# An antibody Fv against FabZ

The target is the bacterial 3-hydroxyacyl-[acyl-carrier-protein] dehydratase FabZ.

Target sequence: MTEETASTPPASPPPAGGRRELDISAIRKAIPHRYPFLLVDKVEILEEDKKAVGTKCVTVNEPFFAGHFPEHPIMPGVLVVEAMAQTAAAMLLSKDSPAHKNKLAYFMGINEAKFRAPVLPGTVLKLHVEVLRLGRVGKFRGEAFVEGKLVAEAEMTFALVEPRENA

Starting Fv: VH: EVQLLESGGGLVQPGGSLRLSCAASGFLVGEYIMDWVRQAPGKGLEWVSGIKPGAGFTVYADSVKGRFTISRDNSKNTLYLQMNSLRAEDTAVYYCTRYVYTNDEYDVVWGQGTTVTVSS VL: DIQMTQSPSSLSASVGDRVTITCQASQDVDIYVNWYQQKPGKAPKLLIYDADNLKTGVPSRFSGSGSGTDFTFTISSLQPEDIATYYCQQDSQKPLTFGGGTKVEIK

The two are predicted to dock like this:
Amino acid sequence: MTEETASTPPASPPPAGGRRELDISAIRKAIPHRYPFLLVDKVEILEEDKKAVGTKCVTVNEPFFAGHFPEHPIMPGVLVVEAMAQTAAAMLLSKDSPAHKNKLAYFMGINEAKFRAPVLPGTVLKLHVEVLRLGRVGKFRGEAFVEGKLVAEAEMTFALVEPRENA
Amino acid sequence: EVQLLESGGGLVQPGGSLRLSCAASGFLVGEYIMDWVRQAPGKGLEWVSGIKPGAGFTVYADSVKGRFTISRDNSKNTLYLQMNSLRAEDTAVYYCTRYVYTNDEYDVVWGQGTTVTVSS
Amino acid sequence: DIQMTQSPSSLSASVGDRVTITCQASQDVDIYVNWYQQKPGKAPKLLIYDADNLKTGVPSRFSGSGSGTDFTFTISSLQPEDIATYYCQQDSQKPLTFGGGTKVEIK
């Protein structure tokens, strides 16, 4: 009797409170964005309401490459910021709490946006978001990485609003 | 200098209507969260309504929903509160406020207030 | 709605005294509590935001602390110009709600 042993390194212990992952089905329940404006494939919540990492697989089939640019496909920098925002919104709106139920994130400002490298087809975009404030106006910082290198960063302000309820 | 000046208060009978105005200077009303907050005689503060910058999403306290309408006119740089079906409990000083939260600034600026009295 | 219960409703203290005002939220509001000062016949003035951040230009004798449901506002050395009513206000969720106020007077 011989059985092949996996040579995977030992996993780190999970952080206190555990980590939660949102697959695409959970993301679609949390935020209203749909193709072609849904820009995040999965979200790993590292700390509830505080930190998350979104994953976006950037493929040549993305509809924005048809116009940006036909001969030079580059993901628009503003859409990288949007993907960071969707990552934060998915984390915040995936909680089943009365404060967040049936709400949308309304973005009110983008500050200190920097685009450090182009994002090309065939890459995996890692969208790190950290919530800095959740009051009446929320604030988060986003940093996007490709293969461990920073490609974009911004801070964003937002509010949670009720789109289909009486104001 | 940022300033807010409310007007349009007065004495009105129950069931009546008033429109309050808040003239702004030193900033553009369409760029900030603007609110109405009221204070009944001898009582504390009560938030009434708010309007967001840009698209202008509005929100109301339950006590005034369906009776009050917040609006703004960006060309006149003025915030409004249309108050219908007024009740005695709407008697208060009404303040307009500008809320600011940005990288470099947190503030709430208040006007001087305008008095609404609802009485037979 | 989140109720903000503020204590005491009034107090008298001497110049130089330490004054403490408390505010309890009916639900967890994290750090999102503001403190306002209102002098007679005047509009409220923001002193402290997000529990413990002193607004620029506000004297350092004013401070705040707390998180969750329990919040404290302190005047370390009461001055004659501090005669006012003080309000806490939660900024965590709508509707925005205020405490009942604390009237501070000099003996």

Every structure and every effect on binding described here is predicted by computation rather than measured.

## The light-chain loops around target Arg136

The first mutant carries light-chain Lys94Gln (numbering is sequential along each chain), and the predicted binding call is a gain. Lys94, in CDR-L3, only grazes target Leu160, whereas the glutamine lightly touches target Arg136. Heavy-chain Phe57 also comes to rest against target Arg164. Removing a positive charge near an arginine plausibly eases repulsion, although the direct contacts are too faint to establish this. The mutant becomes the running best.

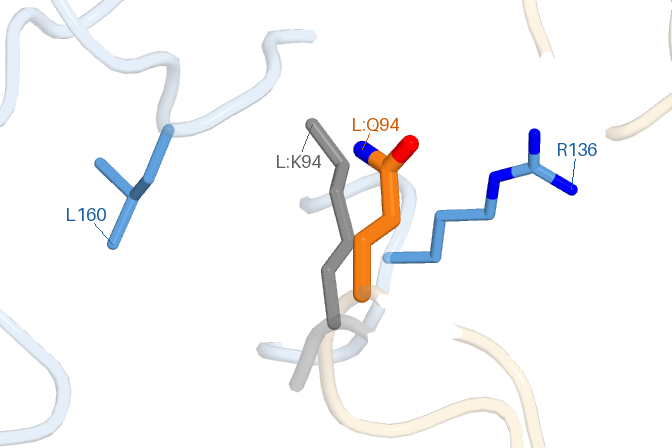
Light-chain Lys94Gln, with the old side chain in gray, the new one in orange, and target Arg136 and Leu160 in blue. Only one of the repeated predictions is pictured each time, with dashes for its possible hydrogen bonds; the description keeps to bonds found in a majority of the models.

The expected effect of light-chain Tyr32His + Leu96Phe is weaker binding. In CDR-L1, histidine lies along target Arg133, Leu134 and Gly135 as tyrosine does, and keeps the hydrogen bond to the Leu134 backbone. In CDR-L3, phenylalanine takes over leucine's contact with target Arg136. The visible losses are remote: heavy-chain Lys52, Phe57 and Tyr101 leave target Ala159, Arg164 and Lys139, respectively. The local contacts do not explain the decline, and neither mutation is carried forward.

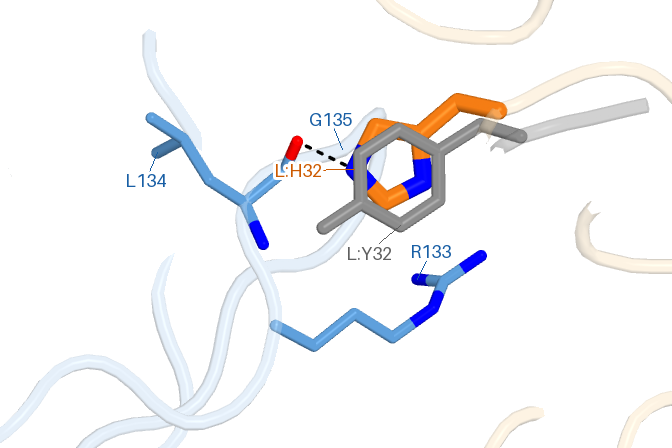
Light-chain Tyr32His beside target Arg133, Leu134 and Gly135.

## CDR-H3 and CDR-L2 at target Arg133

With heavy-chain Tyr99Phe + Tyr101Lys, the resulting Fv is modelled as a far looser binder than the running best. Position 99 loses its hydroxyl and moves from target Val137 to Arg136. At position 101, a ring spanning target Arg133, Val137 and Lys139 gives way to a positive charge close to Arg133.

The whole pose shifts. Heavy-chain Ile33 and Lys52 gain contacts with target Arg136, and heavy-chain Thr58 forms a backbone hydrogen bond with target Glu162, while light-chain Tyr32 loses its hold on target Leu134 and Gly135. Repulsion from the new lysine is a reasonable inference, but the two mutations are not separated here. Both are discarded.

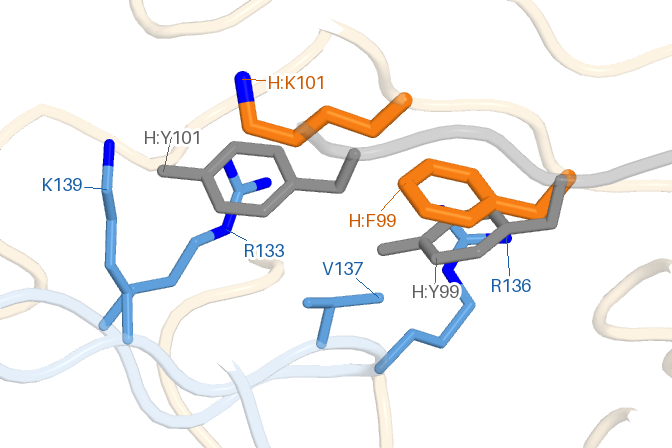
Heavy-chain Tyr99Phe + Tyr101Lys with target Arg133, Arg136, Val137 and Lys139.

Judged against the running best, light-chain Asp50Glu + Leu96Ala confers diminished predicted binding. Glutamate preserves the salt bridge from CDR-L2 to target Arg133, and alanine still meets target Arg136, but heavy-chain Phe57 and Tyr101 disengage from target Arg164 and Lys139. The longer acid may fit less comfortably, or the small alanine may cover less of the arginine. The running best is unchanged.

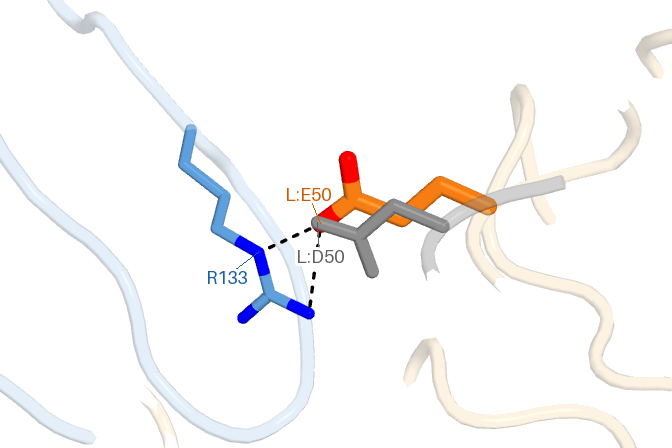
Light-chain Asp50Glu next to target Arg133.

## The light-chain rim

Light-chain Gln93Thr is classified, by prediction, as affinity-neutral. The glutamine in CDR-L3 merely brushes target Ala99, and the shorter threonine has no lasting partner. Heavy-chain Phe57 again leaves target Arg164, this time without evident cost, which suggests that this contact matters little. The mutation is not retained.

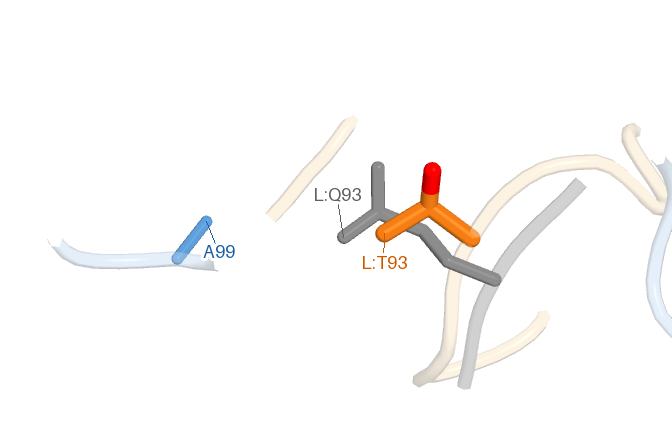
Light-chain Gln93Thr with target Ala99.

The computed binding call for light-chain Asp30Gly is essentially no change. Neither aspartate nor glycine at this CDR-L1 position engages the target steadily, so the lost charge breaks no salt bridge across the interface. The running best keeps its aspartate.

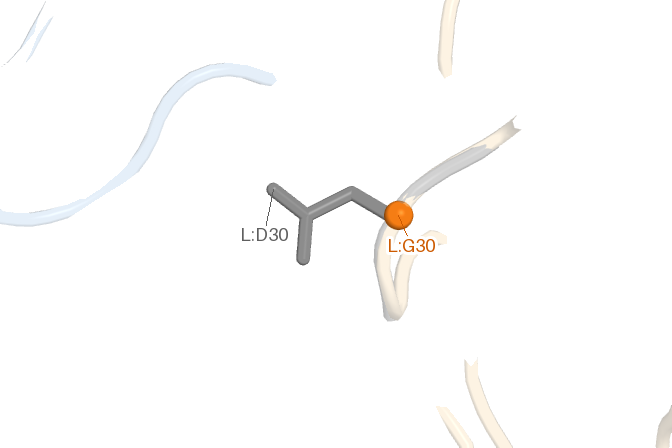
Light-chain Asp30Gly, with no target residue near enough to draw.

## The CDR-H3 loop

The expected effect of heavy-chain Asn103Tyr is that binding becomes much weaker. Asparagine makes only glancing contact with target Asn111, and tyrosine finds no stable contact with the target. The contacts do not account for so large a loss. A bulky ring might disturb the conformation of the loop, but this is conjecture. The mutant is set aside.

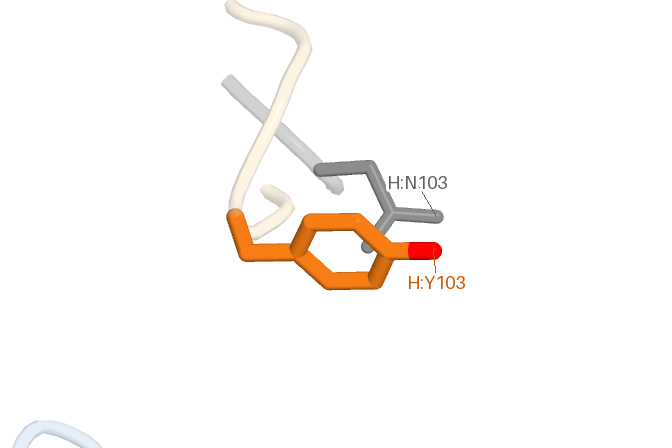
Heavy-chain Asn103Tyr, with the earlier binder superimposed on the new pose and no target residue near enough to draw.

Heavy-chain Tyr101Ser yields an Fv predicted to bind about as tightly as the running best. The ring's packing against target Arg133, Val137 and Lys139 dwindles to a light touch on Arg133 and Lys139, while heavy-chain Asn103 gains a hydrogen bond to target Glu155 that may compensate. The ring thus appears dispensable, and its removal alone is unlikely to explain the result for Tyr99Phe + Tyr101Lys. Serine is not adopted.

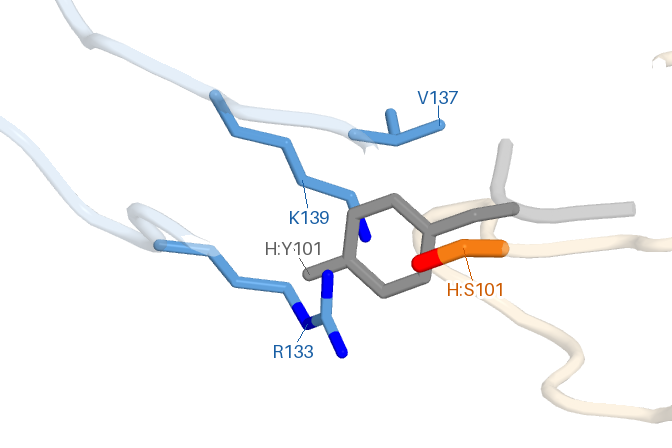
Heavy-chain Tyr101Ser with target Arg133, Val137 and Lys139.

## CDR-L3, CDR-H2 and the target's C-terminal tail

Relative to the running best, light-chain Pro95Arg confers improved predicted binding. Proline has no steady contact with the target, whereas the long, positive arginine reaches target Glu165 and forms a salt bridge. The neighbouring light-chain Gln94 gains hydrogen bonding with target Arg136 that involves the backbone of each residue, perhaps because replacing proline lets the loop adjust.

Heavy-chain Lys52 and Tyr101 lose their packing against target Ala159 and Lys139, so these contacts, too, seem expendable. The mutant, with both Gln94 and Arg95 in its light chain, becomes the running best.

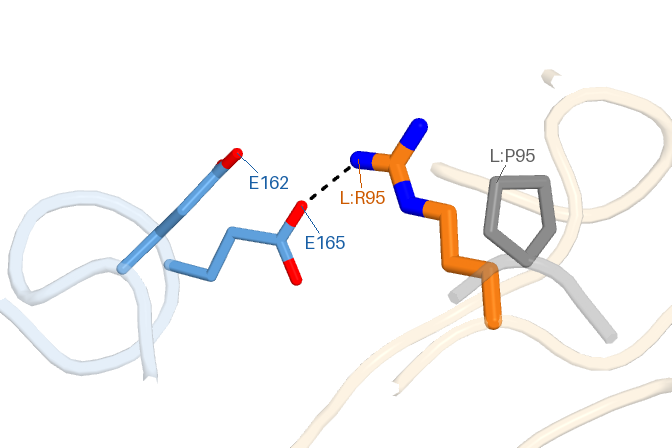
Light-chain Pro95Arg with target Glu162 and Glu165.

On this background, light-chain Gln93Thr is again classified as neutral for predicted affinity. Glutamine and threonine now both skim target Arg136. The same result in two settings suggests that this side chain contributes little, and glutamine stays.

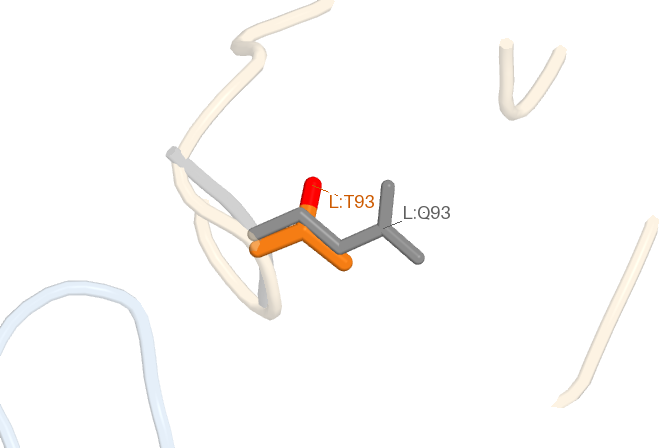
Light-chain Gln93Thr, with no target residue close enough to be shown.

For heavy-chain Thr58Gln, the predicted binding call is no appreciable change. Threonine in CDR-H2 sits at the edge of target Glu165, and the longer glutamine extends to Asn166 as well. These contacts remain marginal, so the extra reach seems to add little, and the mutation is not kept.

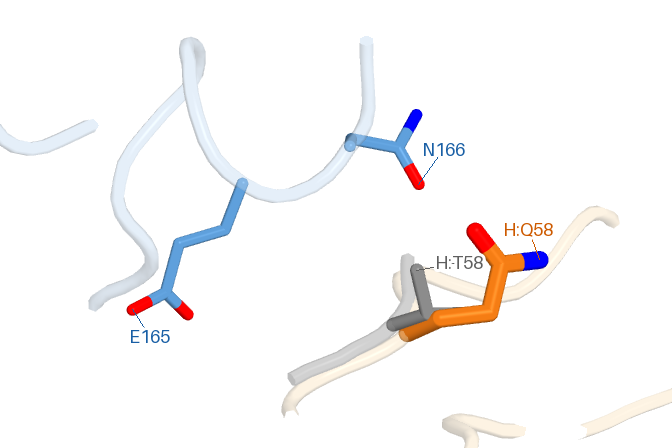
Heavy-chain Thr58Gln near target Glu165 and Asn166.

## Around target Tyr106, Arg133 and Arg136

The expected effect of heavy-chain Lys52Leu + Tyr106Ile is stronger binding. Lys52, in CDR-H2, rests against target Tyr106 but holds its positive charge close to target Arg136. Leucine keeps the packing without the charge, and heavy-chain Ile33 gains contact with that arginine. In CDR-H3, the heavy chain's own Tyr106 has no persistent target contact, while its isoleucine replacement just reaches target Arg133.

Relief of charge repulsion is the most natural reading, although neither mutation is tested alone. Both enter the running best.

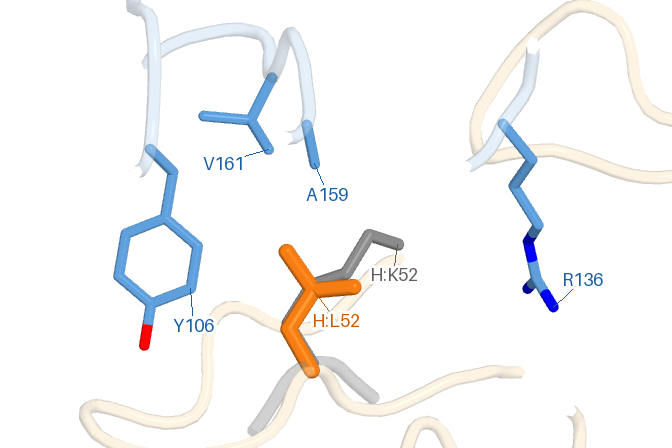
Heavy-chain Lys52Leu with target Tyr106, Arg136, Ala159 and Val161.

Light-chain Asp50Tyr gives an Fv modelled as a looser binder than the running best. The salt bridge to target Arg133 is replaced by a hydrogen bond and packing against the same residue. A neutral ring apparently cannot substitute for the countercharge. Since the earlier mutant containing glutamate here also fares worse, length might matter too, though that comparison includes a second mutation. Aspartate remains.

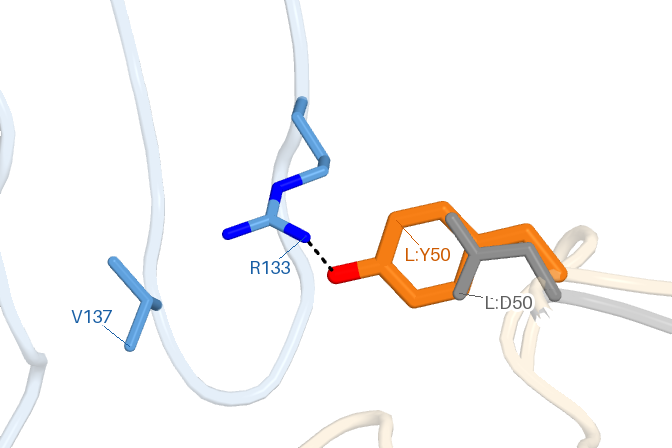
Light-chain Asp50Tyr with target Arg133 and Val137.

Compared with the running best, heavy-chain Leu52Ile + light-chain Tyr32Asp confers diminished computed binding. Isoleucine still lies against target Tyr106, but the adjacent heavy-chain Pro53 loses its backbone hydrogen bond to that residue. Light-chain Asp32 forms a salt bridge with target Arg133, giving up the tyrosine's packing along target Arg133 to Gly135 and its hydrogen bond to the Leu134 backbone.

The new charge pair may not repay the lost ring, or the β-branched isoleucine may perturb CDR-H2. Neither mutation is retained.

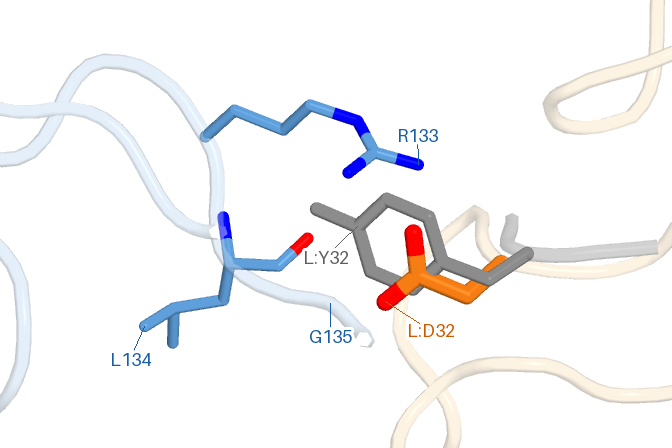
Light-chain Tyr32Asp beside target Arg133, Leu134 and Gly135.

## The interface as a whole

The best design overall carries light-chain Lys94Gln + Pro95Arg and heavy-chain Lys52Leu + Tyr106Ile. It is predicted to bind far better than the starting Fv, and its interface is modelled with confidence.

Final Fv: VH: EVQLLESGGGLVQPGGSLRLSCAASGFLVGEYIMDWVRQAPGKGLEWVSGILPGAGFTVYADSVKGRFTISRDNSKNTLYLQMNSLRAEDTAVYYCTRYVYTNDEIDVVWGQGTTVTVSS VL: DIQMTQSPSSLSASVGDRVTITCQASQDVDIYVNWYQQKPGKAPKLLIYDADNLKTGVPSRFSGSGSGTDFTFTISSLQPEDIATYYCQQDSQQRLTFGGGTKVEIK

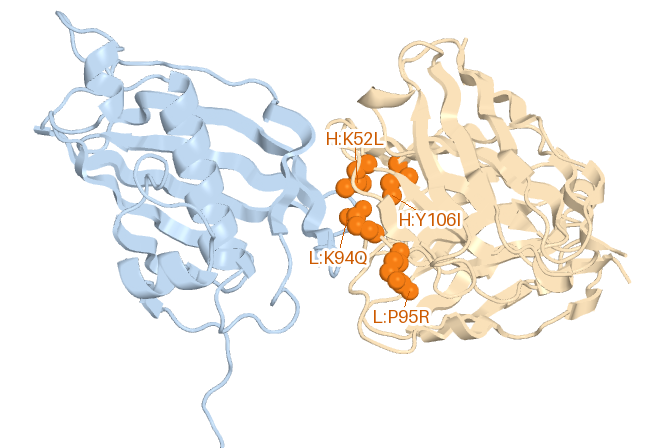
The final complex, with the target in pale blue, the binder in pale orange, and side chains that differ from the start as orange spheres.

The predictions favor a binder that meets the target's basic residues with acids. Light-chain Asp50 pairs with target Arg133, heavy-chain Asp35 with target Arg136, and heavy-chain Asp104 with target Lys139. Arg136 is further enclosed by nonpolar and aromatic side chains at heavy-chain Ile33 and Tyr99 and light-chain Leu96, and is hydrogen-bonded by light-chain Asp91 and Gln94.

Packing and backbone hydrogen bonds complete the site. The ring of light-chain Tyr32 covers target Arg133 to Gly135, while the hydrophobic heavy-chain Leu52, Pro53, Ala55 and Phe57 cover the patch formed by target Tyr106, Met108 and Val161. Several of these binder positions are never varied, so their roles rest on the modelled structure alone.

Near the target's arginines, the predictions favor uncharged side chains over lysine: glutamine at light-chain 94 and, as part of a paired change, leucine at heavy-chain 52. Arginine is favored at light-chain 95, within reach of target Glu165, although that salt bridge is not among the final model's steady contacts. They argue against tyrosine at heavy-chain 103 or light-chain 50. Less certainly, because the mutations come in pairs, they also argue against placing lysine at heavy-chain 101 and against replacing light-chain Tyr32 or Leu96.